The starting design is a 124-residue nanobody that sits against a mostly helical face of a dUMP phosphatase from Gammaproteobacteria. All structures and binding outcomes here are computational, predicted by a model rather than measured.

Target sequence: MLKEWDWILFDADDTLFHFDAYAGLQRLFQQYDVVFSADDYQEYQSVNKPLWVEYQNGAITALQLQHQRFQGWADRLNVTPLDLNNGFLSAMAELCLPLTGAVNLLNSLKGNVKMGIITNGFTALQQIRLERTGFLDYFDLLVISEQVGHAKPHPAIFDHALEKMGNPSRERVMMVGDNPDSDILGGMRAGLATCWLNADNRPLPDGITPTWQVATLQELEEILIA

Starting nanobody: QVQLQESGGGLVQPGSSLRLSCAASGFDFDLTYMHWVRQAPGKGPEWVSSIDQYSIFKNYATSVKGRFSISRDNPSKTLYLQMNSLRPEDSAVYYCARREPYFVKRSSDDLDYRGQGTQVTVSS

Predicted starting complex, target first:
Amino acid sequence: MLKEWDWILFDADDTLFHFDAYAGLQRLFQQYDVVFSADDYQEYQSVNKPLWVEYQNGAITALQLQHQRFQGWADRLNVTPLDLNNGFLSAMAELCLPLTGAVNLLNSLKGNVKMGIITNGFTALQQIRLERTGFLDYFDLLVISEQVGHAKPHPAIFDHALEKMGNPSRERVMMVGDNPDSDILGGMRAGLATCWLNADNRPLPDGITPTWQVATLQELEEILIA
Amino acid sequence: QVQLQESGGGLVQPGSSLRLSCAASGFDFDLTYMHWVRQAPGKGPEWVSSIDQYSIFKNYATSVKGRFSISRDNPSKTLYLQMNSLRPEDSAVYYCARREPYFVKRSSDDLDYRGQGTQVTVSS
């Protein structure tokens, strides 16, 4: 199976790394003597999620997203949104852990398939997480939406990644991710094979037809090495 | 066109301080991890320090940790390296560098562009 692939692209958050935003926010706000509750997290996400949609649609920049999601808390705490955002990114880097099965999968692929990351996440967090997890040497390509100017699922970010790969045959490239509306939809539109990491066994959204669906990275590894 | 111009090197005695500067142009400096790399005569390149675009994550080689401090000024597109308590083994040509924004490498060998460098010589 490995010989069939020239490249495998991975999403970062909730595909290679746990992205426990609640734990990160709790750590951040503890520095300000705030006990950040589950209700606070729901309020945060009521602001954060629409901003991510605006970012993905090109309506705001990554910097605008990072500032606006913290404006309310920054006002309440009499600090800047940048202070809170930078503290949050620092907390997320400290809490960073590989997903179960990620190390074994990457070890099985290293030397056999070229690997890349394609992420809508922010530049600051990508390098530090690769260094701290020891994953830096596995990947030949890191494509970050804010550097490209287009976010997944927009075809431009996938076309950019393929160009940097040297324009391989698209059927020999796989996109792996947990988000069907960005990773799988984008990979499908780019003509890639797709693997949906569906840990929660959620039903397929309409119009999304991944090549494979797995619950764990171990299952993906078993498919690839068979 | 990517351009990196290092300055601030010189000949100094052990224990001295120097501040290196790097003027950057031709790429989006504000979205780029920046690095310092050094190369002593007859040796390969050695990674010295890195800084993210927000100055949140600063990393140093073990040999310079506690003595060197990396910083950046995004409005002026300038990278800095404050070098304190200089030792003879710090003698090298110092380069500022960026990783290819779409490629990842572990070492100084993964840098896609470096300037001409600035010479630092520490001798008694």

Residues are numbered sequentially along each chain, without an antibody numbering scheme. In the binder's CDR1, Leu31 rests on target Glu146 and Gln147, and Tyr33 hydrogen-bonds to the backbone of target Ala124. CDR2 gathers around that same alanine and lays Ile56 and Phe57 along the target helix bearing Leu89 and Ser90. CDR3 runs beside the target strand containing Leu142, extending Tyr102 toward target His160 and Lys164, and Val104 toward target Leu130 and Leu136. This design is the first baseline, and a variant replaces the baseline only by ranking higher.

## Variant 1: positions 56 and 105

Ile56→Asn/Lys105→Ser ranks lower than the baseline. Binder Ile56 originally lies against target Asn86, Leu89 and Ser90, while Lys105 only grazes target Leu136. The variant cannot be placed reliably on the target, so its contacts are unknown. It gives up both a hydrophobic side chain and a positive charge, and either loss could matter.

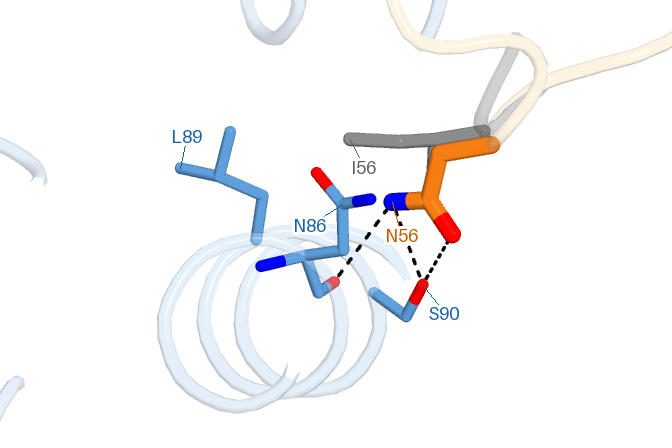
Ile56→Asn beside target Asn86, Leu89 and Ser90, with the old side chain in gray, the new one in orange and target residues in blue. Here and below, any dashes link polar atoms that lie close in one sampled model; the text counts only contacts that most of the models share.

## Variant 2: positions 57 and 102

Phe57→Asn/Tyr102→Val is strongly disfavored by the calculation. In the baseline, binder Phe57 covers a largely nonpolar target patch that includes Leu89, Ala93 and Ile128, and Tyr102 lies across target Val143, Gln147, Val148, His160 and Lys164. No dependable binding geometry emerges for the variant. A small polar amide is plausibly a poor substitute for the phenyl ring, but its effect cannot be separated from that of the valine.

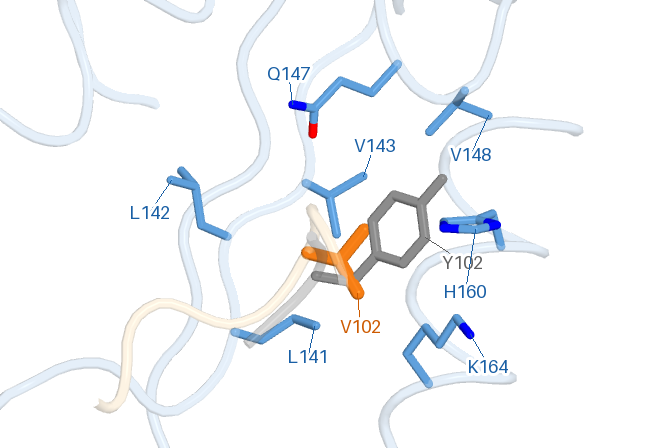
Tyr102→Val among target Leu142, Val143, Gln147, His160 and Lys164.

## Variant 3: position 102

Tyr102→Trp leaves the ranking essentially unchanged, and the baseline keeps tyrosine. Tryptophan preserves the backbone hydrogen bond with target Leu142 and most of the packing, but loses contact with target Val143 and the hydrogen bond to the backbone of target Gln147. The tyrosine hydroxyl therefore seems dispensable.

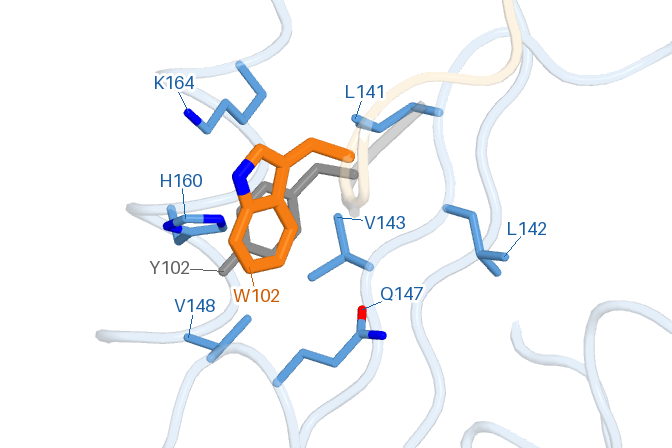
Tyr102→Trp with target Leu142, Gln147, Val148, His160 and Lys164.

## Variant 4: position 105

The predicted effect of Lys105→Asp is negative. The lysine's glancing contact with target Leu136 does not explain this, and the variant's placement is uncertain. One possibility is electrostatic: this part of the target carries Asp137 and Asp140, which could repel an added carboxylate.

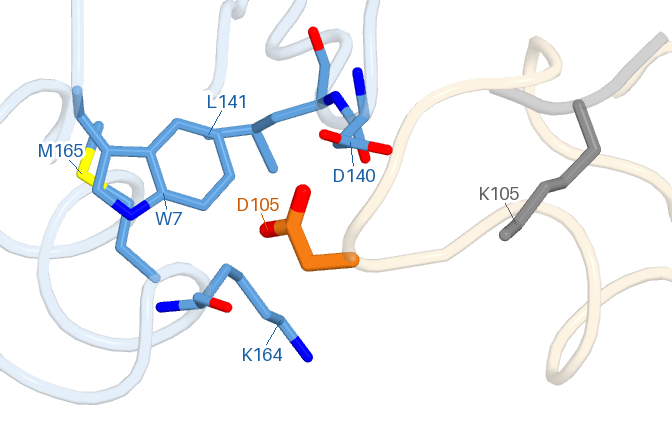
Lys105→Asp, with the variant laid onto the baseline pose, near target Asp140, Leu141 and Lys164.

## Variant 5: positions 31 and 56

With Leu31→Val/Ile56→Arg, the design ranks lower, so the start remains the baseline. Valine shortens the binder side chain that rests on target Glu146 and Gln147, while arginine puts a long, charged group where isoleucine meets target Leu89. Either could disturb the fit, but the calculation offers no trustworthy pose in which to check.

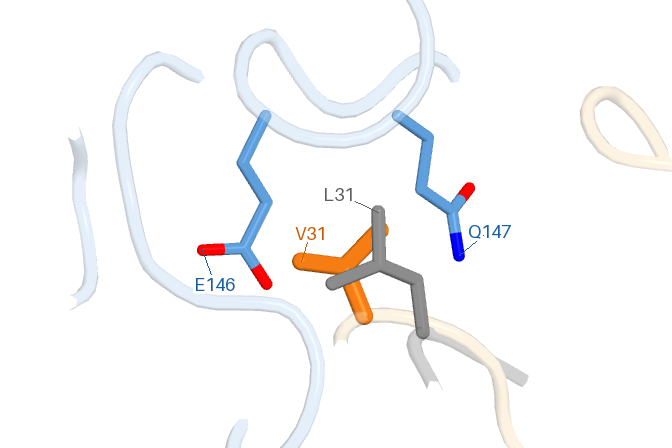
Leu31→Val next to target Glu146 and Gln147.

## Variant 6: positions 53 and 102

Gln53→Asn/Tyr102→Gly has a large positive predicted effect and becomes the baseline. Binder Asn53 keeps the contact with target Thr123 and the hydrogen bond to the Ala124 backbone, though it no longer bonds to target Glu146. Gly102 gives up the tyrosine's broad packing and merely brushes target Leu141 and Leu142.

These losses do not explain a gain. Glycine may let CDR3 settle into a more comfortable conformation, or the shorter amide may fit CDR2 better, but neither mutation is tested alone.

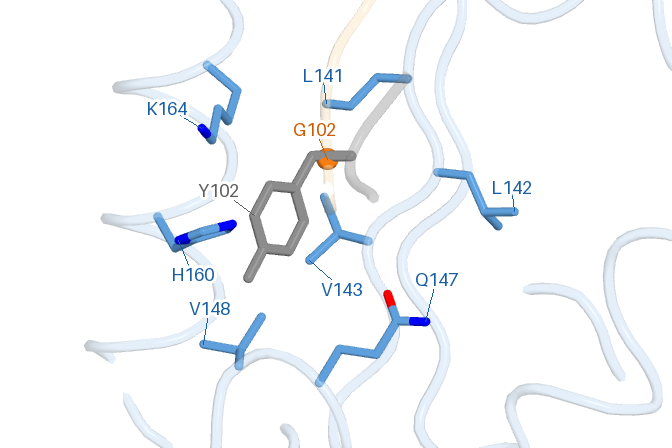
Tyr102→Gly with target Leu141, Leu142, Gln147, His160 and Lys164.

## Variant 7: positions 53 and 104

Asn53→Gln/Val104→Ile ranks far lower than the new baseline. The restored glutamine contacts target Thr123 and Ala124 much as asparagine does. Binder Val104 has a backbone hydrogen bond with target Asp140, which Ile104 exchanges for packing against target Leu142. Elsewhere, binder Glu100 gains a salt bridge to target Lys164, and Leu31 loses its packing against target Gln147. Each mutation adds just one carbon, which suggests a tight fit at one or both sites.

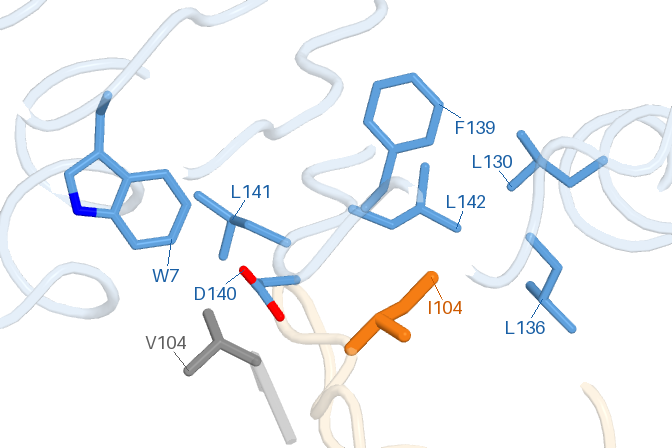
Val104→Ile among target Leu130, Leu136, Phe139, Asp140 and Leu142.

## Variant 8: position 54

Tyr54→Ser is neutral in the calculation and is not retained. The tyrosine leans on target Leu63 and hydrogen-bonds to target Gln66, whereas serine only skims target Asn86 and Ala124. A new hydrogen bond from the backbone of binder Pro101 to target Lys164 may compensate, or the ring may simply contribute little.

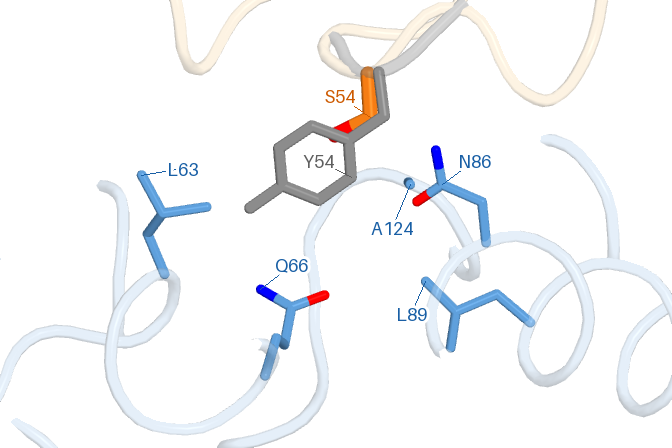
Tyr54→Ser near target Leu63, Gln66, Asn86 and Ala124.

## Variant 9: positions 99 and 101

Arg99→Gln/Pro101→Glu is favored by the calculation, and both mutations are carried forward. The old residues hardly reach the target. Binder Gln99 now lies against target Gln127 and hydrogen-bonds to it. Glu101 meets target Gln147, hydrogen-bonds to target His160, and engages target Lys164 through both a salt bridge and a backbone hydrogen bond. The backbone of binder Lys105 also gains a bond to target Gln127. Better polar pairing is a plausible cause, although removing proline may also free the loop.

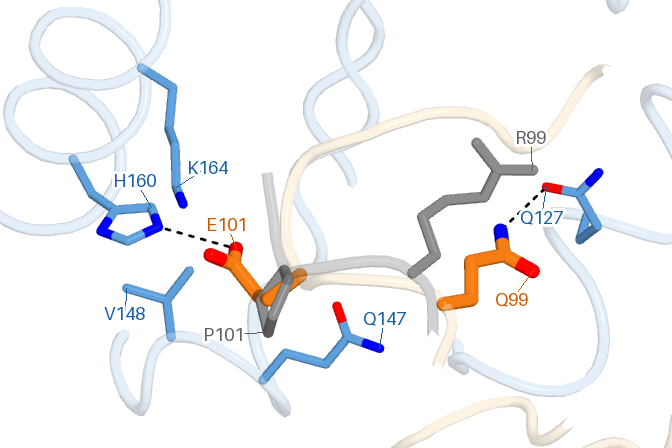
Arg99→Gln/Pro101→Glu with target Gln127, Gln147, His160 and Lys164.

## Variant 10: position 102

For Gly102→Trp, the predicted effect is negative. In the current baseline, the glycine forms a backbone hydrogen bond with target Leu142. Tryptophan instead rests on target Lys164, and the Leu142 bond passes to binder Glu101, which loses its packing on target Gln147 and its backbone bond to Lys164. Binder Gln99 also stops packing against target Gln127.

The bulky ring appears to shift the loop along the strand. Since tryptophan and tyrosine rank alike in variant 3, this suggests that glycine contributes to the gain in variant 6.

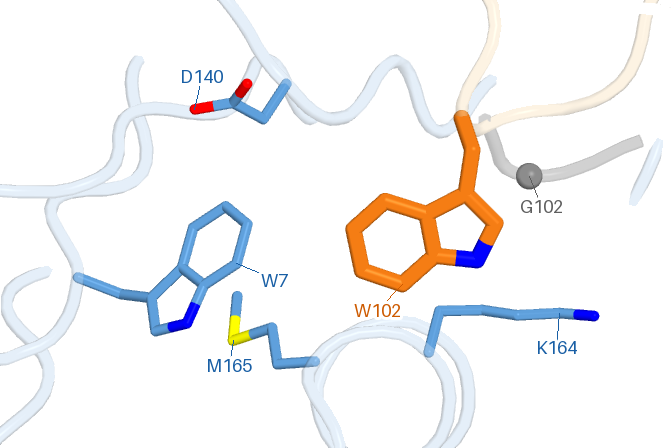
Gly102→Trp, with the old binder laid onto the new pose, near target Trp7, Asp140, Lys164 and Met165.

## Variant 11: position 101

Glu101→Ala ranks about level with the baseline, which keeps glutamate. Alanine still touches target Gln147 but forfeits the hydrogen bonds and salt bridge involving target His160 and Lys164. Those interactions apparently add little net benefit, as can happen when polar groups must shed water to pair. The gain in variant 9 may thus owe more to Gln99 or to the removal of proline.

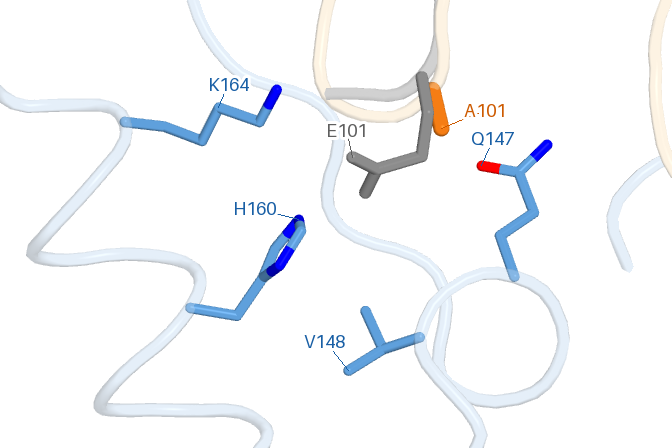
Glu101→Ala beside target Gln147, Val148, His160 and Lys164.

## Variant 12: positions 54 and 108

Tyr54→Glu/Ser108→Val makes no appreciable predicted difference and is set aside. Binder Glu54 leaves target Leu63, hydrogen-bonds to target Gln66 and Asn85, and touches Ala124, but it also approaches the like charge of target Glu146. These effects may offset one another. Binder position 108 has no persistent target contact with either side chain, and Gln99 loses its packing against target Gln127.

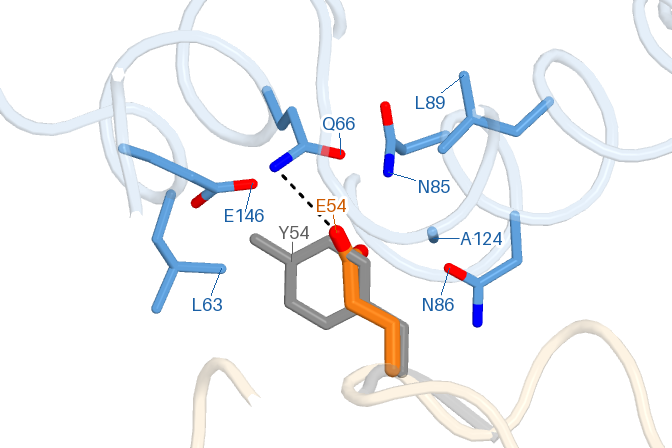
Tyr54→Glu among target Leu63, Gln66, Asn85, Ala124 and Glu146.

## Variant 13: position 33

Tyr33→Arg is neither favored nor disfavored, so tyrosine stays. Its ring lies against target Thr123, Ala124 and Gln127, and it hydrogen-bonds to the Ala124 backbone. Arginine keeps the Gln127 contact and forms a salt bridge with target Glu131, while binder Gln99 again loses its packing. The exchange of shape fit for charge pairing appears roughly even.

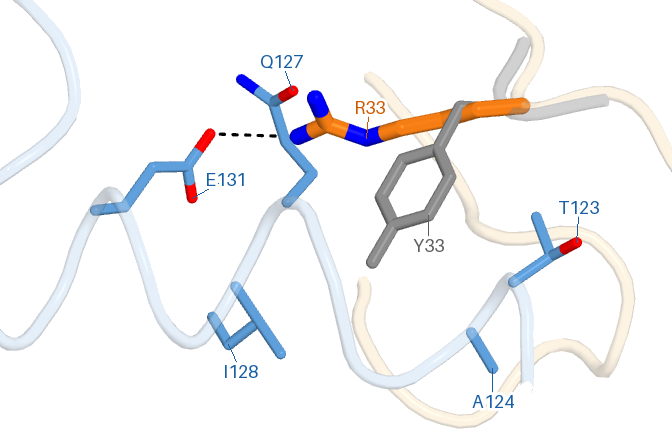
Tyr33→Arg with target Thr123, Ala124, Gln127 and Glu131.

## Variant 14: position 103

Phe103→Thr ranks higher and joins the baseline. The phenylalanine rests on target Lys164, whereas threonine makes only faint contact with target Leu142. Farther along the loop, however, binder Arg106 gains a salt bridge to target Asp137. The benefit may be indirect, with the smaller residue letting CDR3 present its arginine to the acidic patch.

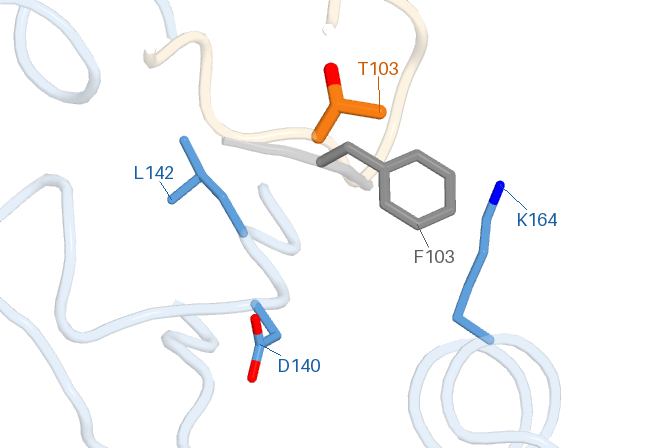
Phe103→Thr near target Asp140, Leu142 and Lys164.

## Variant 15: positions 31 and 99

Leu31→Asp/Gln99→Met is disfavored by the calculation. Binder Asp31 keeps the backbone hydrogen bond to target Gln147 but places a negative charge beside target Glu146. Met99 touches target Gln127 without the glutamine's hydrogen bond, and binder Val104 loses contact with target Leu130. Charge repulsion and the missing bond are both reasonable explanations, and this pair cannot distinguish them.

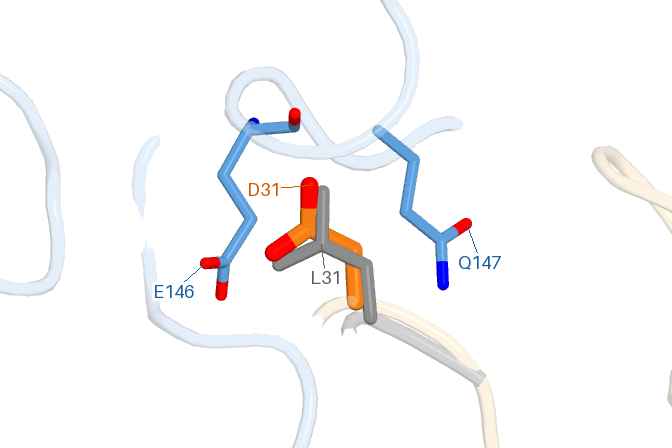
Leu31→Asp beside target Glu146 and Gln147.

## Variant 16: positions 33 and 56

Tyr33→Asn/Ile56→Asn has a neutral predicted effect, and the baseline stands. Binder Asn33 scarcely reaches target Thr123 and Gln127. Asn56 gives up contact with target Leu89 but hydrogen-bonds to target Ser90 and the Asn86 backbone, and the backbone of binder Tyr54 also bonds to Asn86. The new polar contacts may make up for lost packing. Tolerance of Asn56 here hints that Lys105→Ser matters in variant 1, although the backgrounds differ.

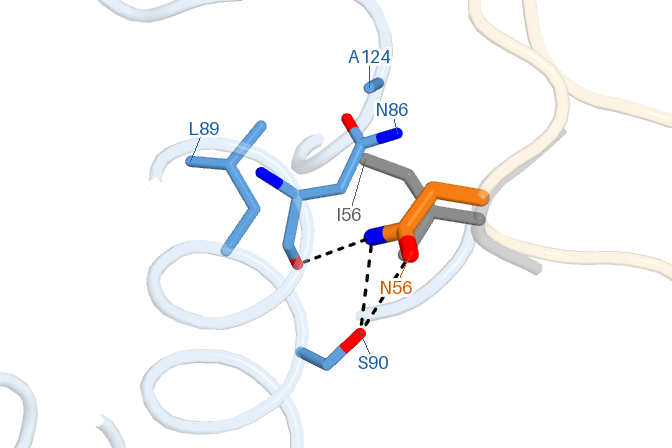
Ile56→Asn with target Asn86, Leu89, Ser90 and Ala124.

## The resulting design

The best design of the series is variant 14, which carries Gln53→Asn/Arg99→Gln/Pro101→Glu/Tyr102→Gly/Phe103→Thr. It ranks far higher than the start, and its interface is predicted with confidence.

Final sequence: QVQLQESGGGLVQPGSSLRLSCAASGFDFDLTYMHWVRQAPGKGPEWVSSIDNYSIFKNYATSVKGRFSISRDNPSKTLYLQMNSLRPEDSAVYYCARQEEGTVKRSSDDLDYRGQGTQVTVSS

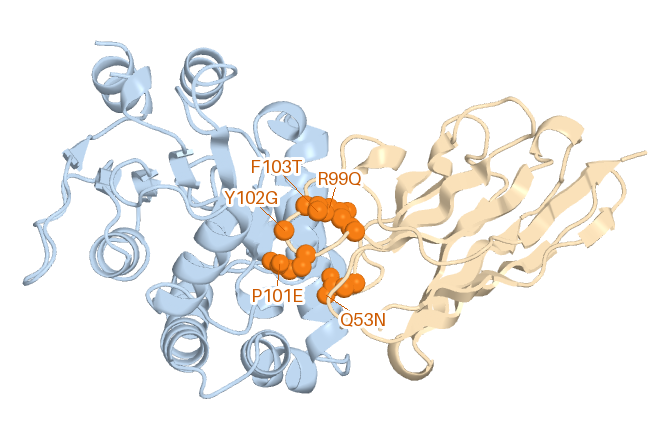
The whole final complex, with the target in pale blue, the binder in pale orange and the side chains that differ from the start as orange spheres.

## What the target asks of a binder

The predictions favor a CDR3 with small residues beside the target strand: glycine at 102, pairing through its backbone with target Leu142, and threonine at 103. Around them, binder Gln99 hydrogen-bonds to target Gln127, Val104 fits against target Leu130, Leu136 and Phe139, and Arg106 pairs with target Asp137 and Asp140. In the other loops, the highest-ranking design keeps Leu31 against target Glu146 and Gln147, a short amide at 53 bonded to the target Ala124 backbone, and Phe57 over target Ala93 and Ile128. Only the preferences at 102 and 103 among these rest on single mutations, while the others are inferred from paired mutations or contacts.

Binder positions 33, 54 and 101 accept quite different side chains despite their visible contacts, and 56 can take asparagine in at least one setting. The predictions argue against bulky aromatics at 102 and 103 and against aspartate at 105. More tentatively, they discourage an acid at 31, a small polar residue at 57, and larger side chains at 53 and 104.